# Mutations in an antibody Fv designed against a GIY-YIG domain-containing protein

The target is a GIY-YIG domain-containing protein: MTAAVYMLRCADGSYYVGSTSAEDRERRLLEHQSGAYRGYTYSRRPVELVWSEEFDRLTDAYAAEHQIKGWSRAKKEALIRGDWAAIRELAKRR

Starting Fv, with each chain numbered sequentially: VH: QVQLQQSGPRLVRPSQTLSLTCAISGDSISNTNAYWSWIRQSPSRGLEWLGRTTFKLKWYNYYAVSVKSRITVNPDTSRNQFTLQLNSVTPEDTALYYCARAIRYSFNKYMFDYWGQGTLVTVSS VL: QSALTQPASVSGSPGQSITISCTGTSSDDVDIDSVSWYQQHPDKAPKVLLYDVSKRASGVSSRFSGSKSGNTASLTISGLQAEDQADYHCSSRTSDGLDVFGGGTKLTVL

This is the structural model for those sequences.
């Protein structure tokens, strides 16, 4: 089953990472914007979709979501740019 | 234009490892919309998808159940190529082997739009 | 057994229309909504004809059309020509994200 991992830039400049079924990604973004979720993004609206990727298996998507949630702001911004060289360098902690 | 060029030996002895290489031109192996695939063809089984590798956050490999215990597909970013390794071959592995690109054209949808020229591999004593 | 079933062979005369079916053997195992079709002439690699059930790949004649009904996708070739004699393969993926091909259909033009 296919899932999507997505990243939102919040109004305060912070990032939110979530996952959803592939079919529901657009609906999930609307739910964040409308305030249907009372969690992290509620008080930080409006939000902008800044990155997403699809995964062929739910377990790969969940692992990717958890991995990206733990990334530094610099790594998240490098991901948005598609800068894999920067991501590898930042992972070395130099 | 994308081209896939195959290379590798055409005769392999039983119990050995079959190894084939697919060199890519006109695209990057790190294209996140591309799935770099191996498919084989025999008169008895037709086209049989064997497996693929794709880059997203890291390399993800997916293999057909029938060969999962024996197959490895490896990307080589420095040479812009990917390889098939199939261990412990038997005469039933004799087939015409293709590499192919599957390209994502929509969310969760893709097609095999470029194919290598094919390599006939015979497994025989 | 493949998760996609095709007839082994089909035949037709020049100018006729023929249809090749591709049926999922379990509706939960294969996404019939994303079927693609490949033409393969003797000693040649397959070439994509259709994707997304009914969309034609670049340069493919409008004589080739695709449709689906229930758990079956269909490739229709109208105005059959001698050069259409080839093997035709359908493909999609399983719910586990694995690719699968149908058994293939040999089209003979009489």
């Amino acid at each position: 089953m296919t899932a999507a991992v997505y990243m939102l830039r919040c109004a305060d400049g912070s990032y939110y990472v979530g996952s959803t079924s592939a079919e529901d990604r657009e609906r999930r973004l609307l739910e964040h914007q409308s305030g249907a979720y009372r969690g992290y993004t509620y008080s930080r609206r409006p939000v902008e979709l800044v990155w997403s990727e699809e995964f062929d298996r739910l377990t790969d998507a969940y692992a990717a979501e958890h991995q990206i949630k733990g990334w530094s702001r610099a790594k998240k911004e490098a991901l948005i740019r598609g800068d894999w060289a920067a991501i590898r360098e930042l992972a070395k902690r130099r | 234009q994308v081209q896939l060029q195959q290379s590798g030996p055409r005769l392999v002895r039983p119990s050995q490892t079959l190894s084939l290489t697919c060199a890519i031109s006109g695209d990057s192996i790190s294209n996140t919309n591309a799935y770099w695939s191996w498919i084989r063809q025999s008169p008895s089984r037709g086209l049989e998808w064997l497996g693929r590798t794709t880059f997203k956050l890291k390399w993800y490999n997916y293999y057909a159940v029938s060969v999962k215990s024996r197959i490895t597909v490896n990307p080589d970013t420095s040479r812009n190529q990917f390889t098939l390794q199939l261990n412990s071959v038997t005469p039933e592995d004799t087939a015409l082997y293709y590499c192919a690109r599957a390209i994502r054209y929509s969310f969760n949808k893709y097609m095999f739009d470029y194919w290598g020229q094919g390599t006939l591999v015979t497994v025989s004593s | 057994q493949s998760a996609l079933t095709q007839p082994a062979s089909v035949s037709g005369s020049p100018g006729q229309s023929i249809t090749i079916s591709c049926t999922g053997t379990s509706s939960d195992d294969v996404d019939i909504d994303s079927v693609s079709w490949y033409q393969q002439h003797p000693d040649k690699a397959p070439k994509v004809l259709l994707y997304d059930v009914s969309k034609r790949a670049s340069g493919v004649s409008s004589r080739f059309s695709g449709s689906k009904s229930g758990n079956t996708a269909s490739l229709t070739i109208s105005g059959l020509q001698a050069e259409d004699q080839a093997d035709y393969h359908c493909s999609s993926r399983t719910s586990d994200g694995l690719d699968v091909f149908g058994g293939g259909t040999k089209l003979t033009v009489l």

All structures and outcomes here are computed predictions, not measurements, and real binding may differ.

## 1. Heavy Lys56 and light Arg93

Phenylalanine in place of heavy Lys56, with threonine in place of light Arg93, gives a far poorer predicted binder. In the parent, Lys56 forms a salt bridge with target Glu53 and hydrogen-bonds to the backbone of target Glu54, while Arg93 pairs with target Asp56. The variant cannot be placed reliably on the target. Lost charge pairing is a plausible cause, though neither mutation is isolated.

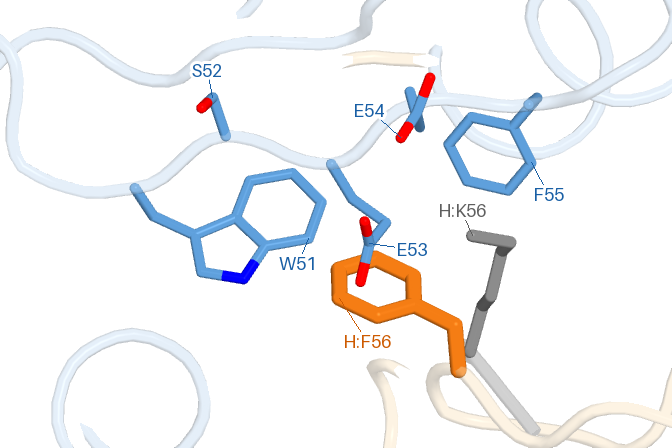
Phenylalanine (orange) in place of heavy Lys56 (gray), overlaid on the parent's pose beside target Glu53, Glu54 and Phe55 (blue). Dashes in these pictures mark polar contacts in a single prediction; a bond that most other predictions lack is treated as absent in the text.

## 2. Heavy Leu57

With isoleucine in place of heavy Leu57, the design is a better predicted binder and becomes the parent. Both side chains lie against target Trp51, Ala64, Ile68 and Trp84, and only leucine reaches target Phe55. Isoleucine branches closer to the backbone and may fit this hydrophobic patch better, although the contacts show no clear advantage.

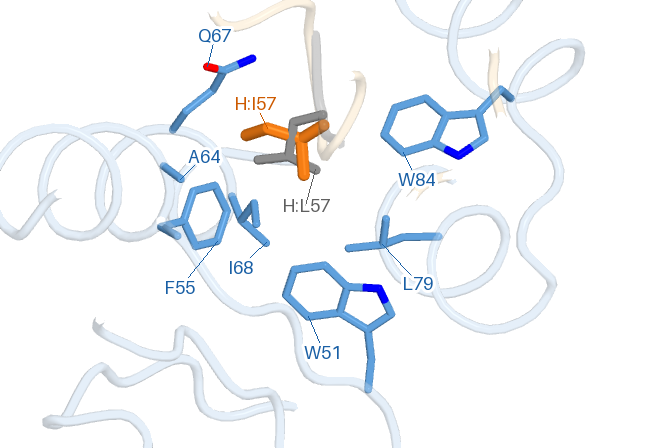
Isoleucine in place of heavy Leu57, among target Trp51, Ala64, Ile68 and Trp84.

## 3. Heavy Ile57

Tyrosine in place of heavy Ile57 makes a poorer predicted binder. It hydrogen-bonds to target Gln67 and reaches target Phe55 and Trp71, but leaves Trp51 and Trp84. Heavy Asn108 also loses its hydrogen bond to target Thr2. The patch appears to prefer a compact aliphatic group to a long, polar-tipped ring.

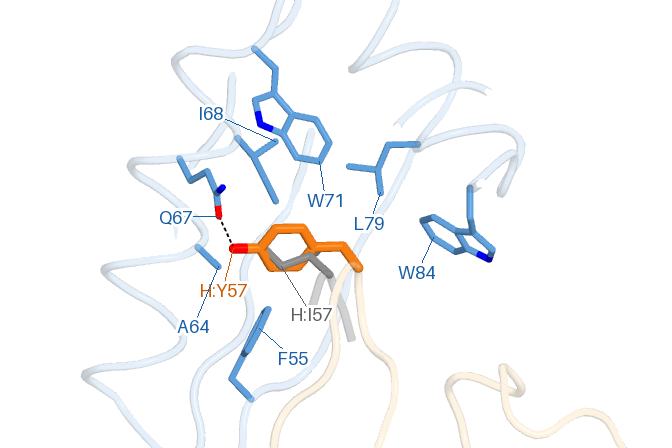
Tyrosine in place of heavy Ile57, near target Gln67, Trp71 and Trp84.

## 4. Heavy Arg52

The variant with tyrosine in place of heavy Arg52 is a poorer predicted binder. A salt bridge to target Asp56 becomes a neutral hydrogen bond, and heavy Tyr35 loses its hold on the same aspartate. This carboxylate probably favors a positively charged partner.

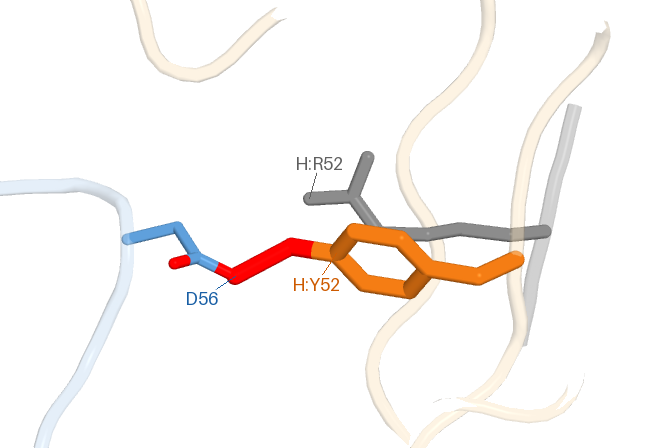
Tyrosine in place of heavy Arg52, beside target Asp56.

## 5. Heavy Arg52 and Phe107

Lysine in place of heavy Arg52 and leucine in place of heavy Phe107 together yield a poorer predicted binder. Lysine keeps the charge but is shorter, and only grazes target Asp56. In CDR-H3, leucine retains target Ala22 and Glu54 but gives up Thr2 and Glu23. Either loss could be responsible.

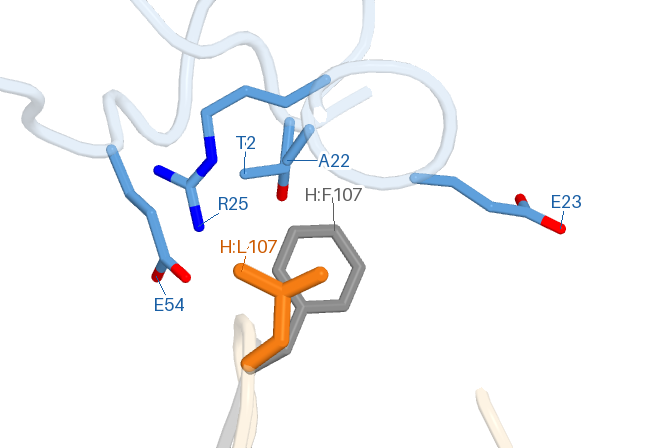
Leucine in place of heavy Phe107, near target Thr2, Ala22, Glu23 and Glu54.

## 6. Heavy Arg104

With serine in place of heavy Arg104, the Fv is a poorer predicted binder. The CDR-H3 arginine lies against Glu54, on a target strand, and forms a salt bridge with it. Serine hardly reaches the glutamate, suggesting that length, charge or both matter here.

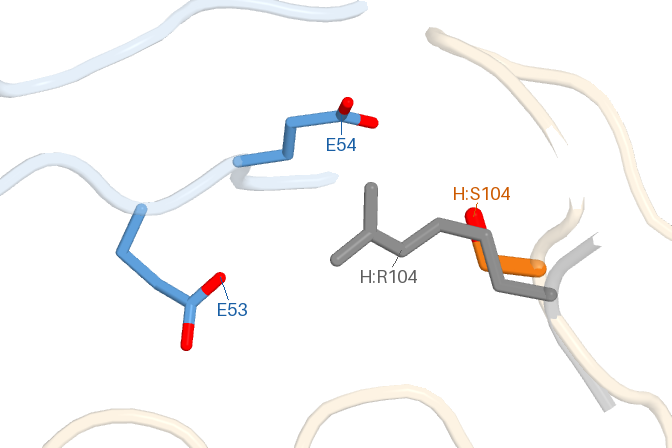
Serine in place of heavy Arg104, near target Glu53 and Glu54.

## 7. Heavy Tyr60

Isoleucine in place of heavy Tyr60 produces a poorer predicted binder. Both residues rest on target Phe55 and Asp60, and heavy Ile57 even gains contact with target Trp71, so the contacts do not explain the decline.

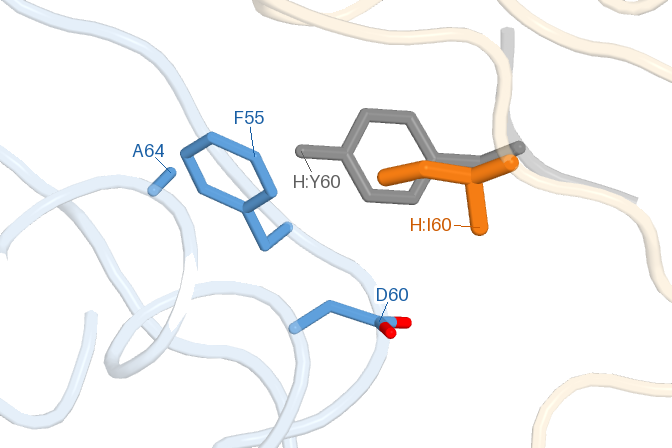
Isoleucine in place of heavy Tyr60, beside target Phe55 and Asp60.

## 8. Light Leu98

Glutamine in place of light Leu98 gives a comparable predicted binder, and the parent is retained. The CDR-L3 leucine only brushes target Arg57, and glutamine makes no lasting contact, as befits a position at the rim of the interface.

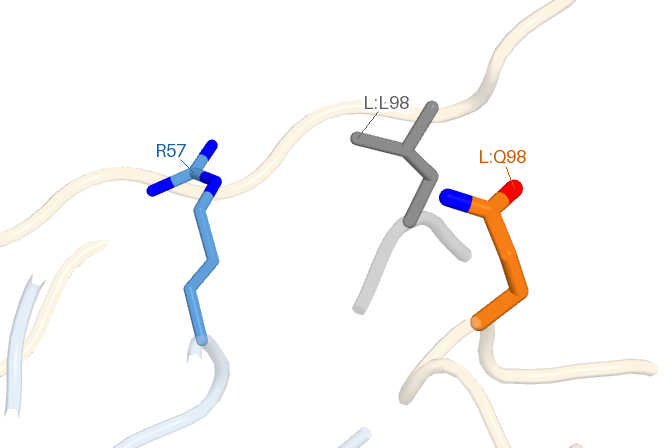
Glutamine in place of light Leu98, near target Arg57.

## 9. Heavy Tyr60 and Arg104

The design with histidine in place of both heavy Tyr60 and heavy Arg104 is a poorer predicted binder. His60 gains a hydrogen bond to target Asp60 but leaves target Phe55. His104 offers target Glu54 a hydrogen bond where arginine made a salt bridge. Smaller and mostly uncharged, histidine may be an inadequate substitute at either site.

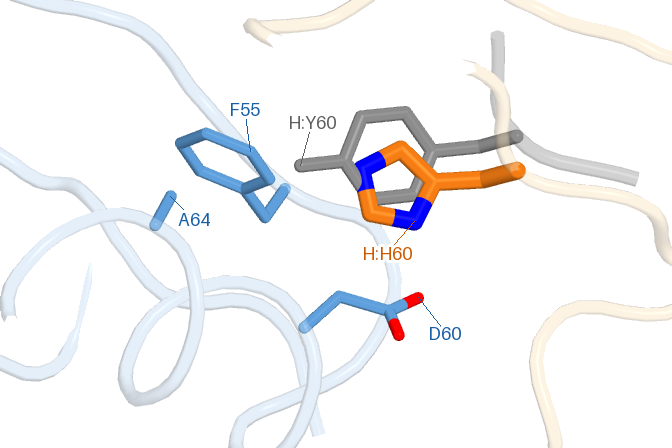
Histidine in place of heavy Tyr60, beside target Phe55 and Asp60.

## 10. Heavy Tyr35

Lysine in place of heavy Tyr35 makes a better predicted binder and is carried forward. The CDR-H1 tyrosine touches and hydrogen-bonds to target Asp56, whereas lysine forms a salt bridge with it. Heavy Lys56 also gains a salt bridge to target Glu54. A closer charge match to this acidic stretch is the likely benefit.

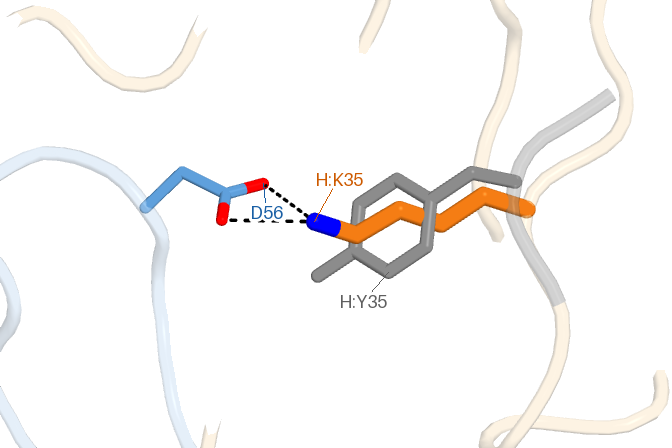
Lysine in place of heavy Tyr35, beside target Asp56.

## 11. Heavy Tyr60 and Asn108

With isoleucine in place of heavy Tyr60 and glycine in place of heavy Asn108, the Fv is a better predicted binder, and both mutations are kept. Ile60 preserves the packing against target Phe55 and Asp60. Glycine gives up asparagine's hydrogen bond to target Thr2 but keeps the backbone bond to target Glu54, and heavy Thr32 now hydrogen-bonds to target Glu53. Since Ile60 alone is unfavorable in round 7, glycine may help by letting CDR-H3 settle, but the parents differ and the credit is uncertain.

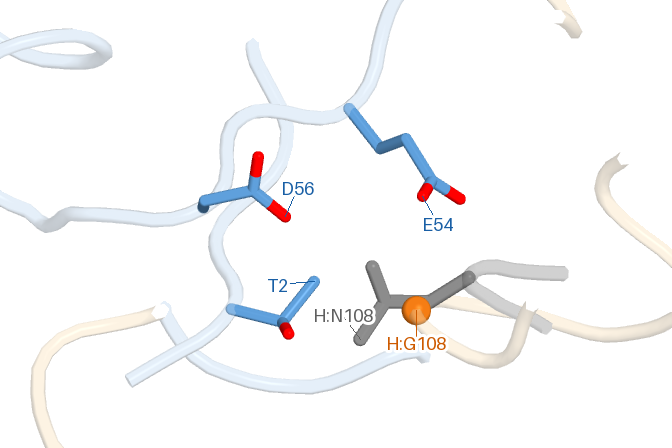
Glycine in place of heavy Asn108, near target Thr2 and Glu54.

## 12. Light Leu98

Phenylalanine in place of light Leu98 leaves predicted binding about the same and is not adopted. Like leucine, the ring merely skims target Arg57. Together with round 8, this suggests a tolerant position.

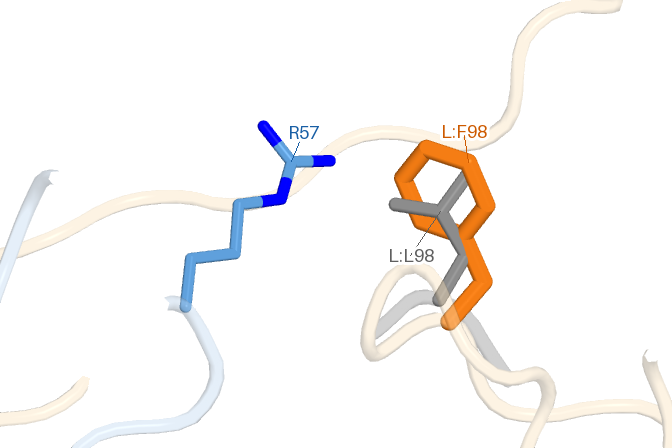
Phenylalanine in place of light Leu98, near target Arg57.

## 13. Light Arg93

The variant with asparagine in place of light Arg93 is a similar predicted binder, so arginine stays. The mutation removes a salt bridge to target Asp56 and a hydrogen bond to target Thr2. With heavy Lys35 and Arg52 already engaging that aspartate, the light-chain charge may be redundant.

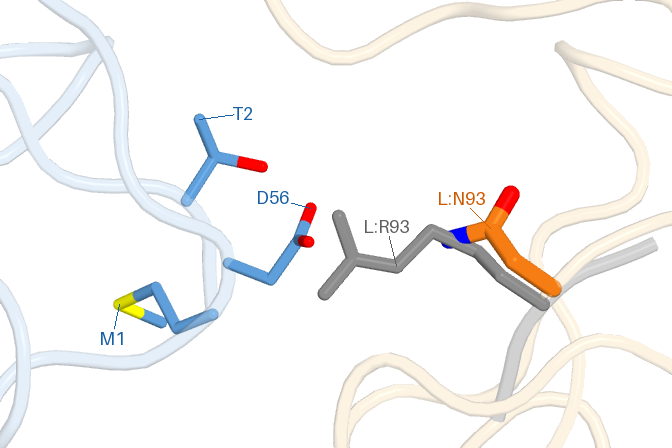
Asparagine in place of light Arg93, near target Thr2 and Asp56.

## 14. Heavy Ile60 and Gly108

Tyrosine in place of heavy Ile60, combined with leucine in place of heavy Gly108, gives a poorer predicted binder. Tyrosine keeps isoleucine's partners, and leucine adds packing against target Thr2, Ala22 and Glu54. However, heavy Thr32 loses target Glu53, and heavy Ile57 loses target Trp71. The added bulk may shift the Fv enough to outweigh the local gains.

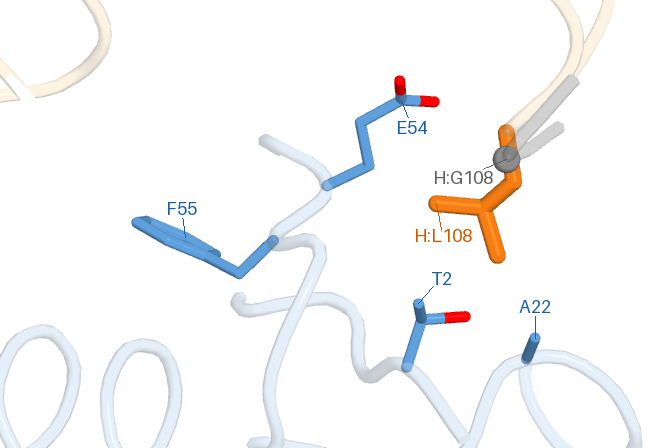
Leucine in place of heavy Gly108, near target Thr2, Ala22 and Glu54.

## 15. Heavy Phe55 and Phe107

With isoleucine in place of heavy Phe55 and histidine in place of heavy Phe107, the design is a poorer predicted binder. Ile55 loses the ring's contact with target Trp84. His107 hydrogen-bonds to target Glu54 but leaves target Thr2 and Ala4, while heavy Tyr110 loses its own bond to that glutamate. Reduced packing at either site could account for the result.

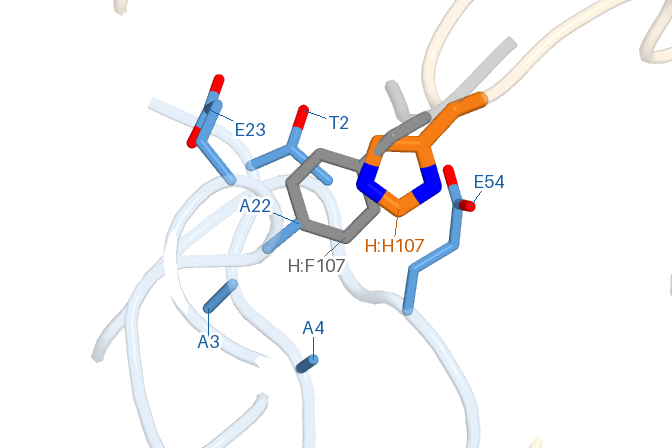
Histidine in place of heavy Phe107, near target Thr2, Ala4, Ala22 and Glu54.

## 16. Heavy Lys58 and Phe107

Phenylalanine in place of heavy Lys58 and isoleucine in place of heavy Phe107 yield a better predicted binder, which becomes the parent. Lys58 has no stable partner, whereas Phe58 covers Ala63 and Ala64 on a target helix, and heavy Ile57 now reaches target Leu79. Ile107 keeps only faint contact with target Thr2, Ala22 and Glu54. The broader hydrophobic face of CDR-H2 plausibly helps, though the mutations are not tested separately.

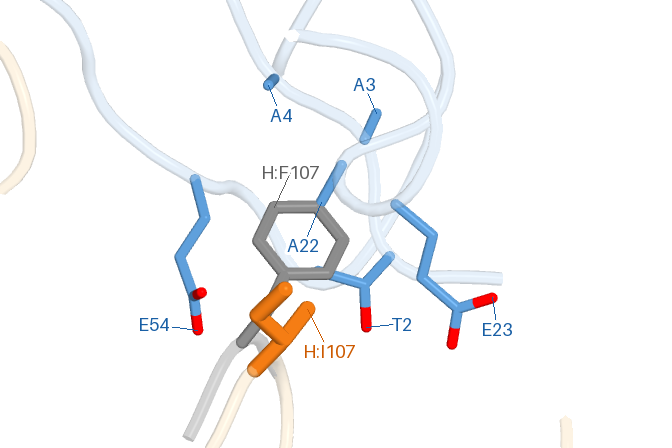
Isoleucine in place of heavy Phe107, near target Thr2, Ala22 and Glu54.

## 17. Heavy Arg52 and light Asp96

Lysine in place of heavy Arg52, with asparagine in place of light Asp96, gives a comparable predicted binder, and neither is kept. Arginine's salt bridge to target Asp56 disappears, as does the backbone hydrogen bond from light Asp96 to target Arg57. Heavy Tyr62 moves its hydrogen bond from target Asp60 to Asp56. That shift, and heavy Lys35, absent in rounds 4 and 5, may cushion the loss.

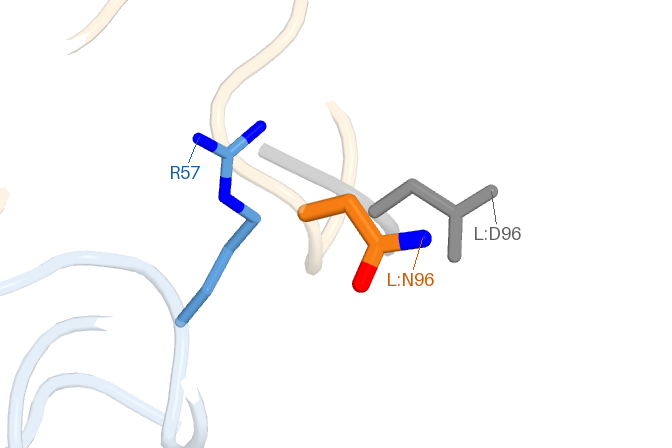
Asparagine in place of light Asp96, beside target Arg57.

## Final design and target preferences

The best design comes from round 16 and is a far better predicted binder than the start, with a confidently modelled interface. Its mutations are heavy Lys35, Ile57, Phe58, Ile60, Ile107 and Gly108.

Final Fv: VH: QVQLQQSGPRLVRPSQTLSLTCAISGDSISNTNAKWSWIRQSPSRGLEWLGRTTFKIFWINYYAVSVKSRITVNPDTSRNQFTLQLNSVTPEDTALYYCARAIRYSIGKYMFDYWGQGTLVTVSS VL: QSALTQPASVSGSPGQSITISCTGTSSDDVDIDSVSWYQQHPDKAPKVLLYDVSKRASGVSSRFSGSKSGNTASLTISGLQAEDQADYHCSSRTSDGLDVFGGGTKLTVL

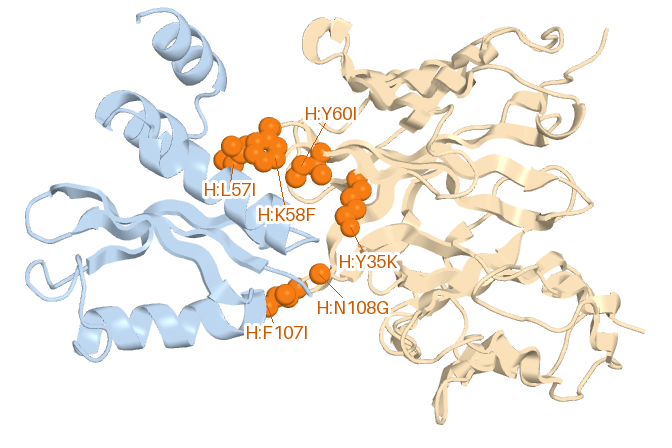
The final complex, with the target pale blue, the Fv pale orange and side chains that differ from the start as orange spheres.

The predictions favor long, positively charged side chains along the target's acidic stretch: heavy Lys56 for Glu53, heavy Arg104 for Glu54, and heavy Lys35 and Arg52 for Asp56. Hydrogen bonds from heavy Thr32, Tyr62, Tyr110 and the Gly108 backbone accompany these pairs. Light positions 93 and 98 appear more tolerant, the former at least when heavy Lys35 is present.

They also favor a hydrophobic CDR-H2, with heavy Phe55 on target Trp84, a compact heavy Ile57 among target Trp51, Ile68, Trp71, Leu79 and Trp84, and heavy Phe58 over target Ala63 and Ala64.

They disfavor tyrosine at heavy 52 or 57, a short or neutral residue at heavy 104, and isoleucine at heavy 60 as a lone change. Paired mutations suggest, less firmly, that a design should also avoid losing the charge at heavy 56, removing the ring at heavy 55 or adding bulk at heavy 108.